# A nanobody against an mRNA interferase

The nanobody covers the N-terminal strand of its target, an mRNA interferase from the Bacteroidota/Chlorobiota group, and a neighboring patch of hydrophobic and charged side chains. Its CDR3 pairs with the strand, backbone to backbone, while CDR1 and CDR2 rest on the patch. All structures and binding outcomes here are predictions from modeled complexes, not measurements.

Target sequence: MKSKTIEIKQGDICLVDFNPTLSDEIKKIRPAIIINGDFAIGLDLKIVAPITTWKNDFEKIWWLYKLVPNKQNGLNVKSAVNCYQIRCISIERIVRKLGNESKELEEIIATAQNCIEIV

Starting nanobody: QVQLQESGGGLVQPGGSLRLSCAASGLTPGYNVMSWYRQAPGKERELVATTFLSRPSTQYADSVKGRFTISRDNAKNTVSLQMNSLKPEDTAVYYCNLINIRGNLLTEYWGQGTQVTVSS

Numbering runs sequentially along each chain rather than following an antibody scheme. Each candidate adds nanobody mutations to the incumbent, the best design so far, and is compared with it.

## 1. p.Tyr31Pro and p.Asn104Val

Tyr31 in CDR1 lies against target Ile91 and Glu92. Asn104 in CDR3 pairs with the backbone of target Ile8 and hydrogen-bonds to Lys46. For binding, the two mutations are predicted to be strongly detrimental. No reliable pose emerges, so losing the ring and losing the amide both remain possible causes.

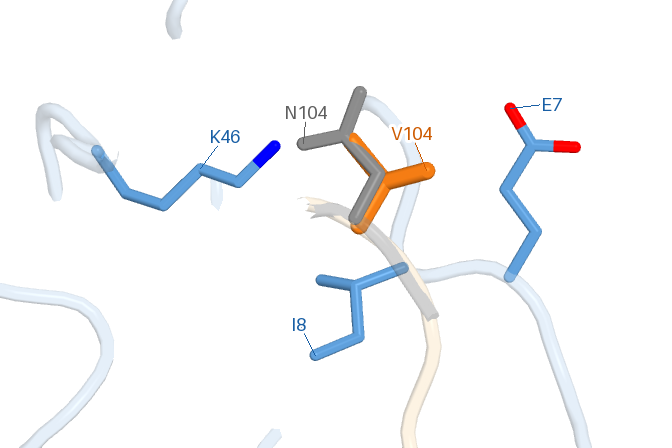
p.Asn104Val near target Glu7, Ile8 and Lys46, with the old side chain gray, the new one orange and target residues blue. The close-ups each come from a single predicted structure, whose polar contacts are dashed; the description keeps to bonds found in a majority of the models.

## 2. p.Phe52Leu and p.Leu106Ile

Phe52 in CDR2 touches target Asp17 and Val95. Leu106 in CDR3 pairs with the backbone of target Ile6 and nestles against Ile6, Ile8 and Arg96. Together the mutations likely disfavor complex formation. The modeled placement is too uncertain to explain why.

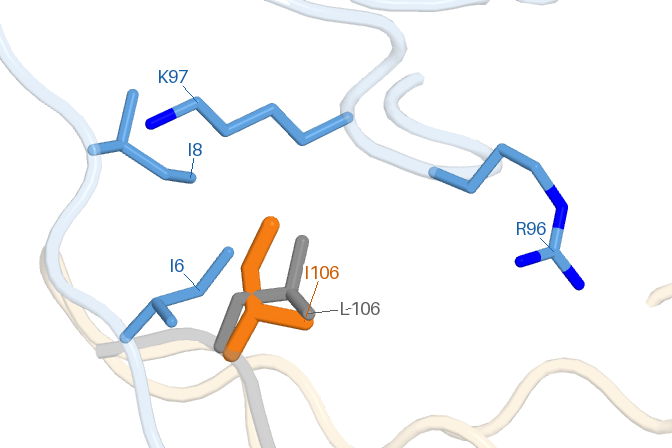
p.Leu106Ile near target Ile6, Ile8, Arg96 and Lys97.

## 3. p.Ile101Met

Ile101 in CDR3 contacts target Ile91 and Ile94. The predicted effect on binding is essentially null. Methionine keeps both partners and reaches target Ile8, suggesting that either hydrophobic side chain serves. The starting design remains the incumbent.

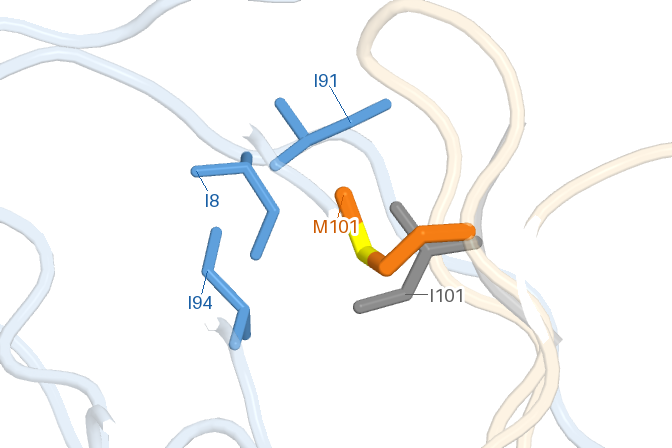
p.Ile101Met near target Ile8, Ile91 and Ile94.

## 4. p.Leu106Ile

Leu106, against target Ile6, Ile8 and Arg96, now changes alone. For binding, the mutation is predicted to be detrimental. Isoleucine preserves the strand contacts but loses Arg96, probably because branching next to the backbone shortens its reach.

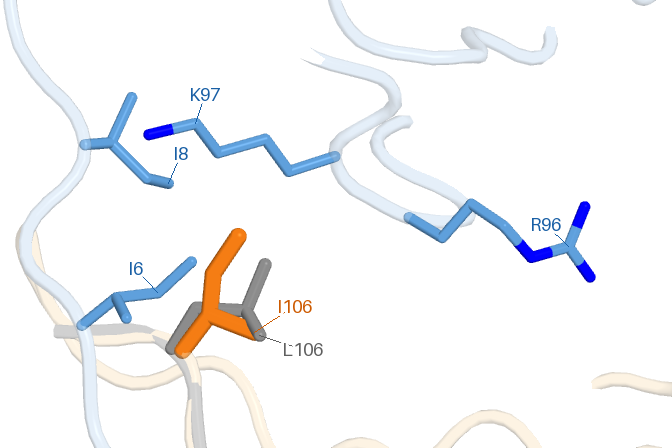
p.Leu106Ile on its own, near target Ile6, Ile8, Arg96 and Lys97.

## 5. p.Leu106Gln

The same leucine, between the target's strand and Arg96, becomes polar. This likely favors complex formation. Glutamine keeps all of leucine's contacts and adds a hydrogen bond to the backbone of target Lys97. A slender chain with a polar tip seems to suit this site, and Gln106 joins the incumbent.

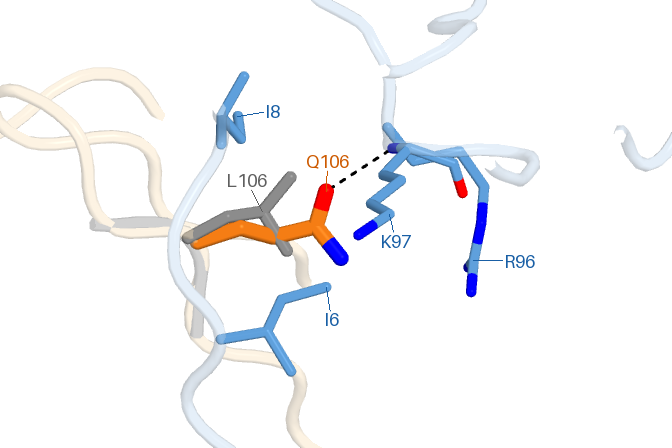
p.Leu106Gln near target Ile6, Ile8, Arg96 and Lys97.

## 6. p.Phe52Met

In the incumbent, Phe52 touches target Asp17, Arg93 and Val95. The predicted effect of methionine on binding is favorable. It keeps those partners, while nanobody Ser54 and Arg55 settle against target Glu92, and Arg55 bonds to the backbone of target Asn19. A flexible side chain may let CDR2 seat more closely. Met52 is carried forward.

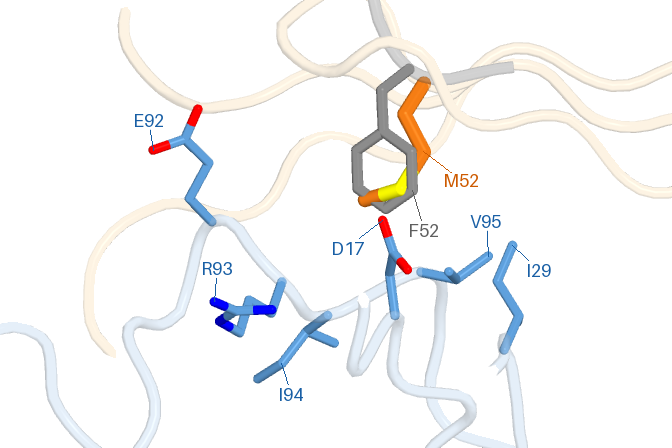
p.Phe52Met near target Asp17, Glu92, Arg93 and Val95.

## 7. p.Asn104Ala

Asn104 hydrogen-bonds to target Lys46 and the backbone of Ile8. For binding, alanine is predicted to be detrimental. The backbone pairing survives, but the Lys46 bond goes, which suggests that the amide is useful on this polar edge.

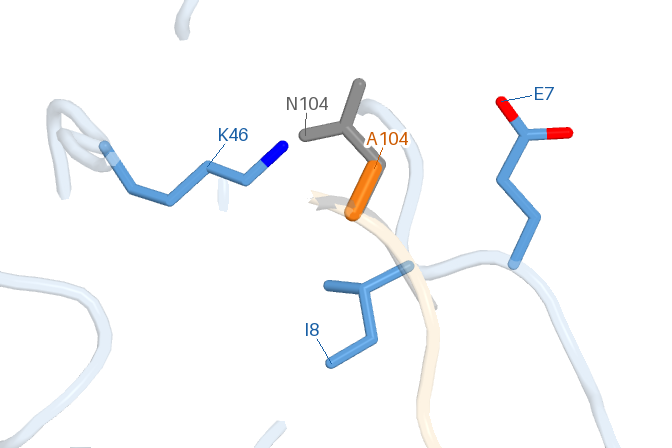
p.Asn104Ala near target Glu7, Ile8 and Lys46.

## 8. p.Thr28Pro and p.Gly103Arg

Thr28 in CDR1 has no lasting target contact, and Gly103 in CDR3 only grazes target Asp44 and Ile91. The pair likely favors complex formation. Arg103 forms a salt bridge with target Asp44 and bonds to the backbone of Gly42, while nanobody Asn104 trades target Lys46 for Ile41. Pro28 makes no steady contact but might stiffen its loop. This comparison cannot divide the credit, and both enter the incumbent.

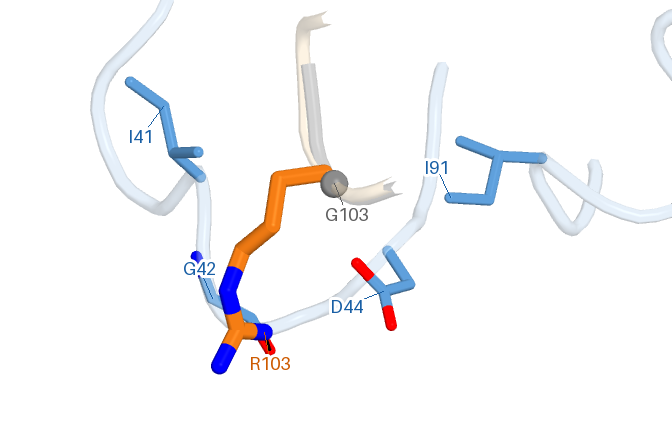
p.Gly103Arg near target Ile41, Gly42, Asp44 and Ile91.

## 9. p.Met52Ile and p.Arg55Lys

Met52 touches target Asp17, Arg93 and Val95. Arg55 in CDR2 salt-bridges to target Asp17, bonds to the Asn19 backbone and lies against Glu92 and the like-charged Arg93. The predicted effect on binding is unfavorable. Ile52 retains only Asp17, Lys55 keeps its polar bonds but loses its packing, and nanobody Arg103 loses both its bonds. Poorer CDR2 packing is a plausible cause, though neither mutation is isolated.

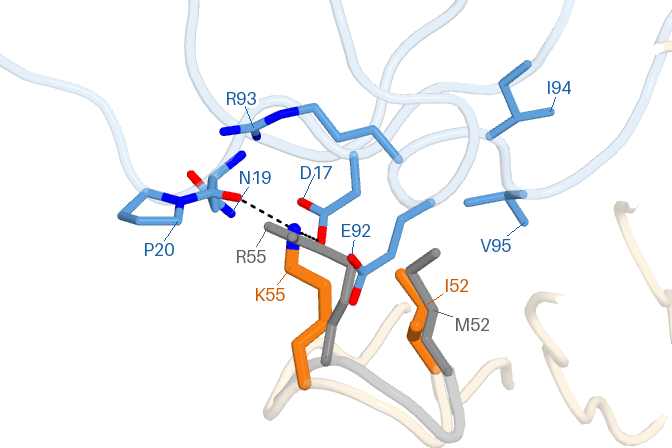
p.Arg55Lys and p.Met52Ile near target Asp17, Asn19, Glu92, Arg93 and Val95.

## 10. p.Gln106Tyr

Gln106 touches target Ile6, Ile8 and Arg96 and bonds to the Lys97 backbone. For binding, tyrosine is predicted to be strongly detrimental. It preserves these contacts and also presses on Lys97, but nanobody Met52 loses target Asp17 and Arg55 loses its packing on target Arg93. The hydrogen bond alone seems insufficient, and the bulky ring may shift the nanobody.

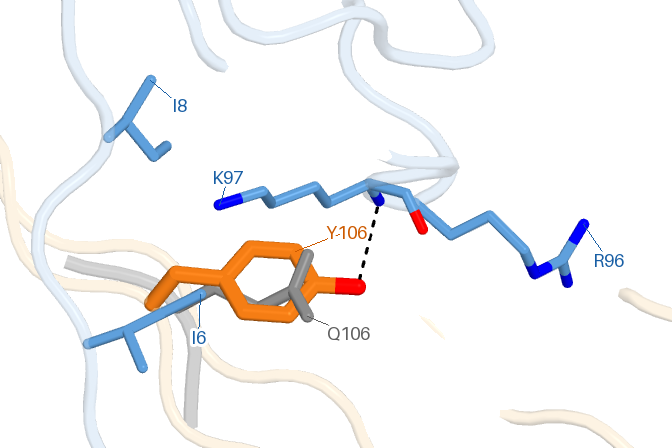
p.Gln106Tyr near target Ile6, Ile8, Arg96 and Lys97.

## 11. p.Met52Trp and p.Arg103Phe

Met52 rests on target Asp17, Arg93 and Val95, and Arg103 bonds to target Gly42 and Asp44. The pair likely disfavors complex formation, and strongly. Trp52 gains target Ile29 and a bond to the Glu92 backbone but loses Arg93, while Phe103 hardly reaches the target. Nanobody Arg55 exchanges its bond to target Asn19 for a salt bridge with Glu92. Crowding in CDR2 may contribute, but either mutation could be responsible.

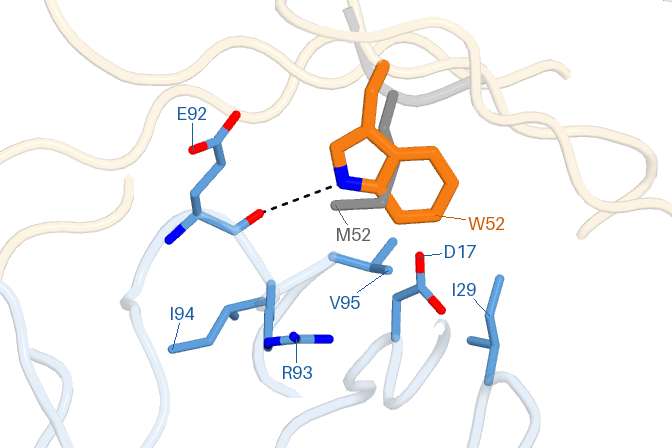
p.Met52Trp near target Asp17, Ile29, Glu92, Arg93 and Val95.

## 12. p.Tyr31Lys and p.Arg103Ile

Tyr31 covers target Ile91 and Glu92, while Arg103 engages target Gly42 and Asp44. The predicted effect on binding is strongly unfavorable. Lys31 bonds to the Glu92 backbone but leaves Ile91. Ile103 lies along target Asp44, Leu45 and Lys46 without a salt bridge, and several CDR2 contacts disappear. Uncovering hydrophobic Ile91 may be costly, although the two effects cannot be separated.

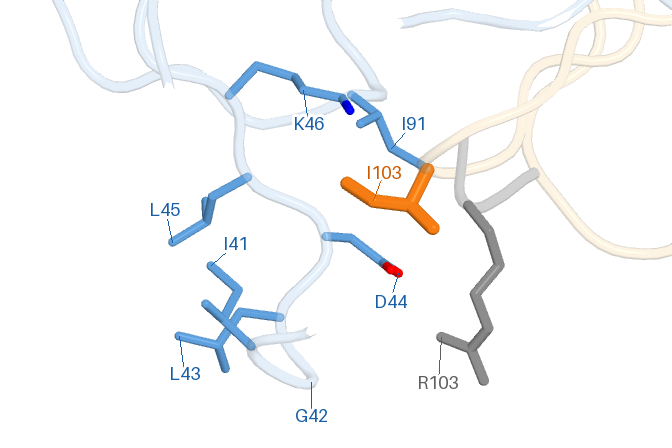
p.Arg103Ile near target Gly42, Asp44, Leu45 and Lys46.

## 13. p.Ile99Leu

Ile99 in CDR3 leans on target Arg96. For binding, leucine is predicted to be strongly detrimental. No dependable pose is available to explain this. One possibility is that isoleucine's branching supports the extended backbone at the base of the loop.

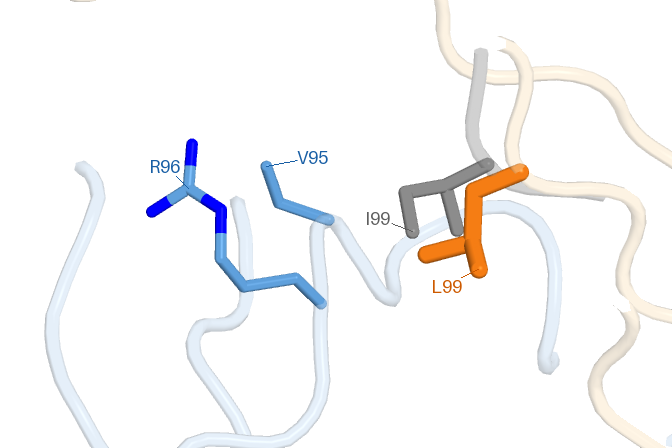
p.Ile99Leu near target Val95 and Arg96.

## 14. p.Glu108Tyr

Glu108 in CDR3 pairs with the backbone of target Lys4 and salt-bridges to Arg96. Tyrosine likely disfavors complex formation by a wide margin. It keeps the pairing and rests on Lys4, but the Arg96 bridge vanishes, as does the one from nanobody Arg103 to target Asp44. Arg96 probably needs an acidic partner.

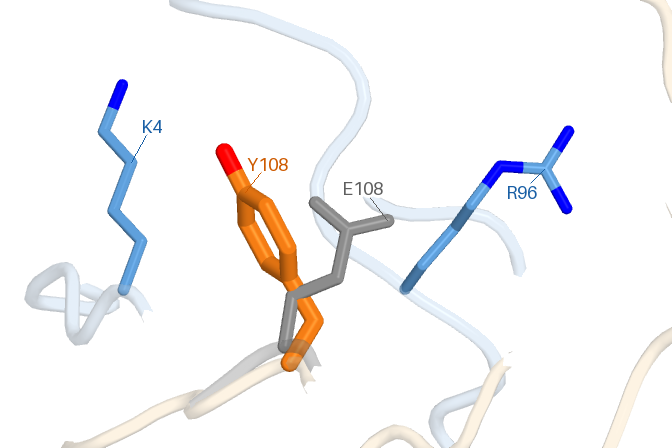
p.Glu108Tyr near target Lys4 and Arg96.

## 15. p.Arg103Gly

Arg103, bonded to target Gly42 and Asp44, reverts to glycine. The predicted effect on binding is about null. Both bonds disappear, while nanobody Asn104 returns from target Ile41 to Lys46, perhaps compensating. Arginine thus seems dispensable, and the gain in candidate 8 may owe more to Pro28, though contacts do not explain how. The incumbent keeps Arg103.

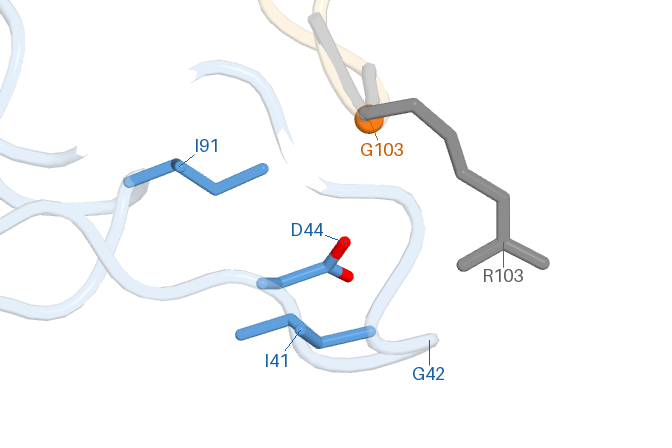
p.Arg103Gly near target Ile41, Gly42, Asp44 and Ile91.

## 16. p.Gln106Phe and p.Tyr109Met

Gln106 sits against target Ile6, Ile8 and Arg96 and bonds to the Lys97 backbone. Tyr109 in CDR3 touches target Ser3. For binding, the pair is predicted to be strongly detrimental. Met109 keeps Ser3, while Phe106 contacts Lys97 without the hydrogen bond. The resemblance to candidate 10 points to the ring, without clearing Met109.

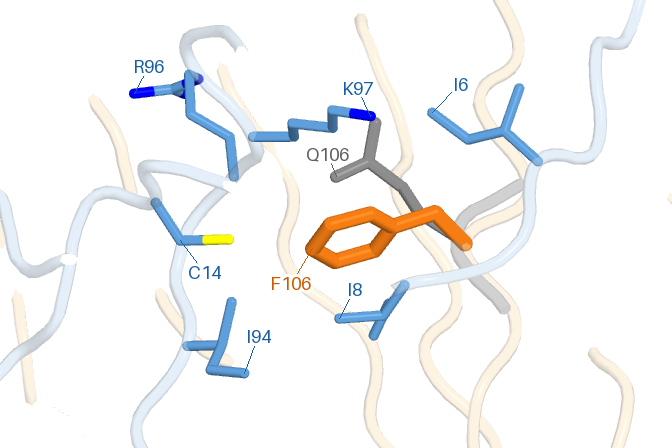
p.Gln106Phe near target Ile6, Ile8, Arg96 and Lys97.

## 17. p.Ser54Gln

Ser54 in CDR2 touches and hydrogen-bonds to target Glu92. Glutamine likely leaves complex formation about unaffected. It only brushes Glu92, so that bond appears to contribute little. The incumbent stands.

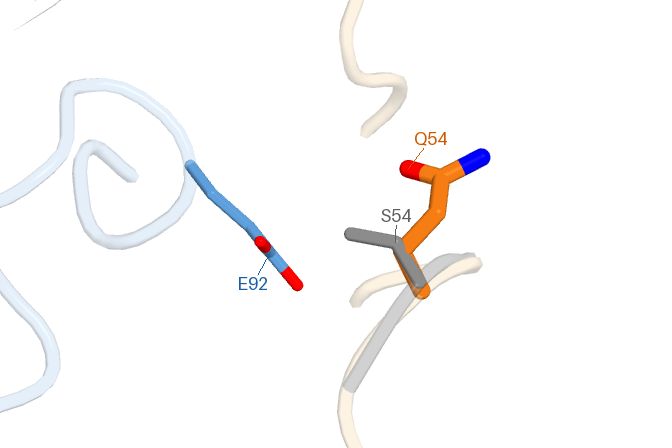
p.Ser54Gln near target Glu92.

## The final design and what the target wants

The best design is candidate 8, carrying p.Thr28Pro, p.Phe52Met, p.Gly103Arg and p.Leu106Gln. Its modeled interface is confident, and it is predicted to bind far better than the start.

Final nanobody: QVQLQESGGGLVQPGGSLRLSCAASGLPPGYNVMSWYRQAPGKERELVATTMLSRPSTQYADSVKGRFTISRDNAKNTVSLQMNSLKPEDTAVYYCNLINIRRNLQTEYWGQGTQVTVSS

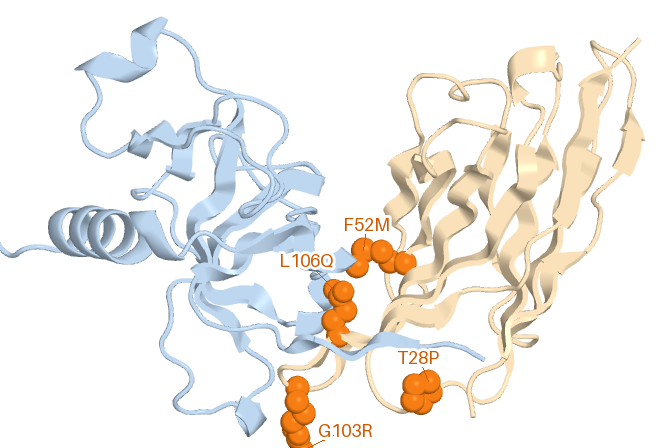
The final complex, with the target pale blue, the nanobody pale orange and side chains that differ from the start as orange spheres.

The predictions favor a CDR3 that pairs with target Lys4, Ile6 and Ile8 through nanobody positions 108, 106 and 104, and that surrounds target Arg96. They prefer an acid at 108, isoleucine at 99, slender glutamine at 106 and asparagine over alanine at 104. On the neighboring patch they favor flexible methionine at 52, against target Asp17, Arg93 and Val95, and accept isoleucine or methionine at 101.

Nanobody Tyr31, Arg55 and Pro28 are worth keeping, though the evidence for each is indirect. Positions 54 and 103 tolerate glutamine and glycine respectively. The predictions argue against rings or isoleucine at 106, leucine at 99, loss of the charge at 108 and, less certainly, branched or very large side chains at 52.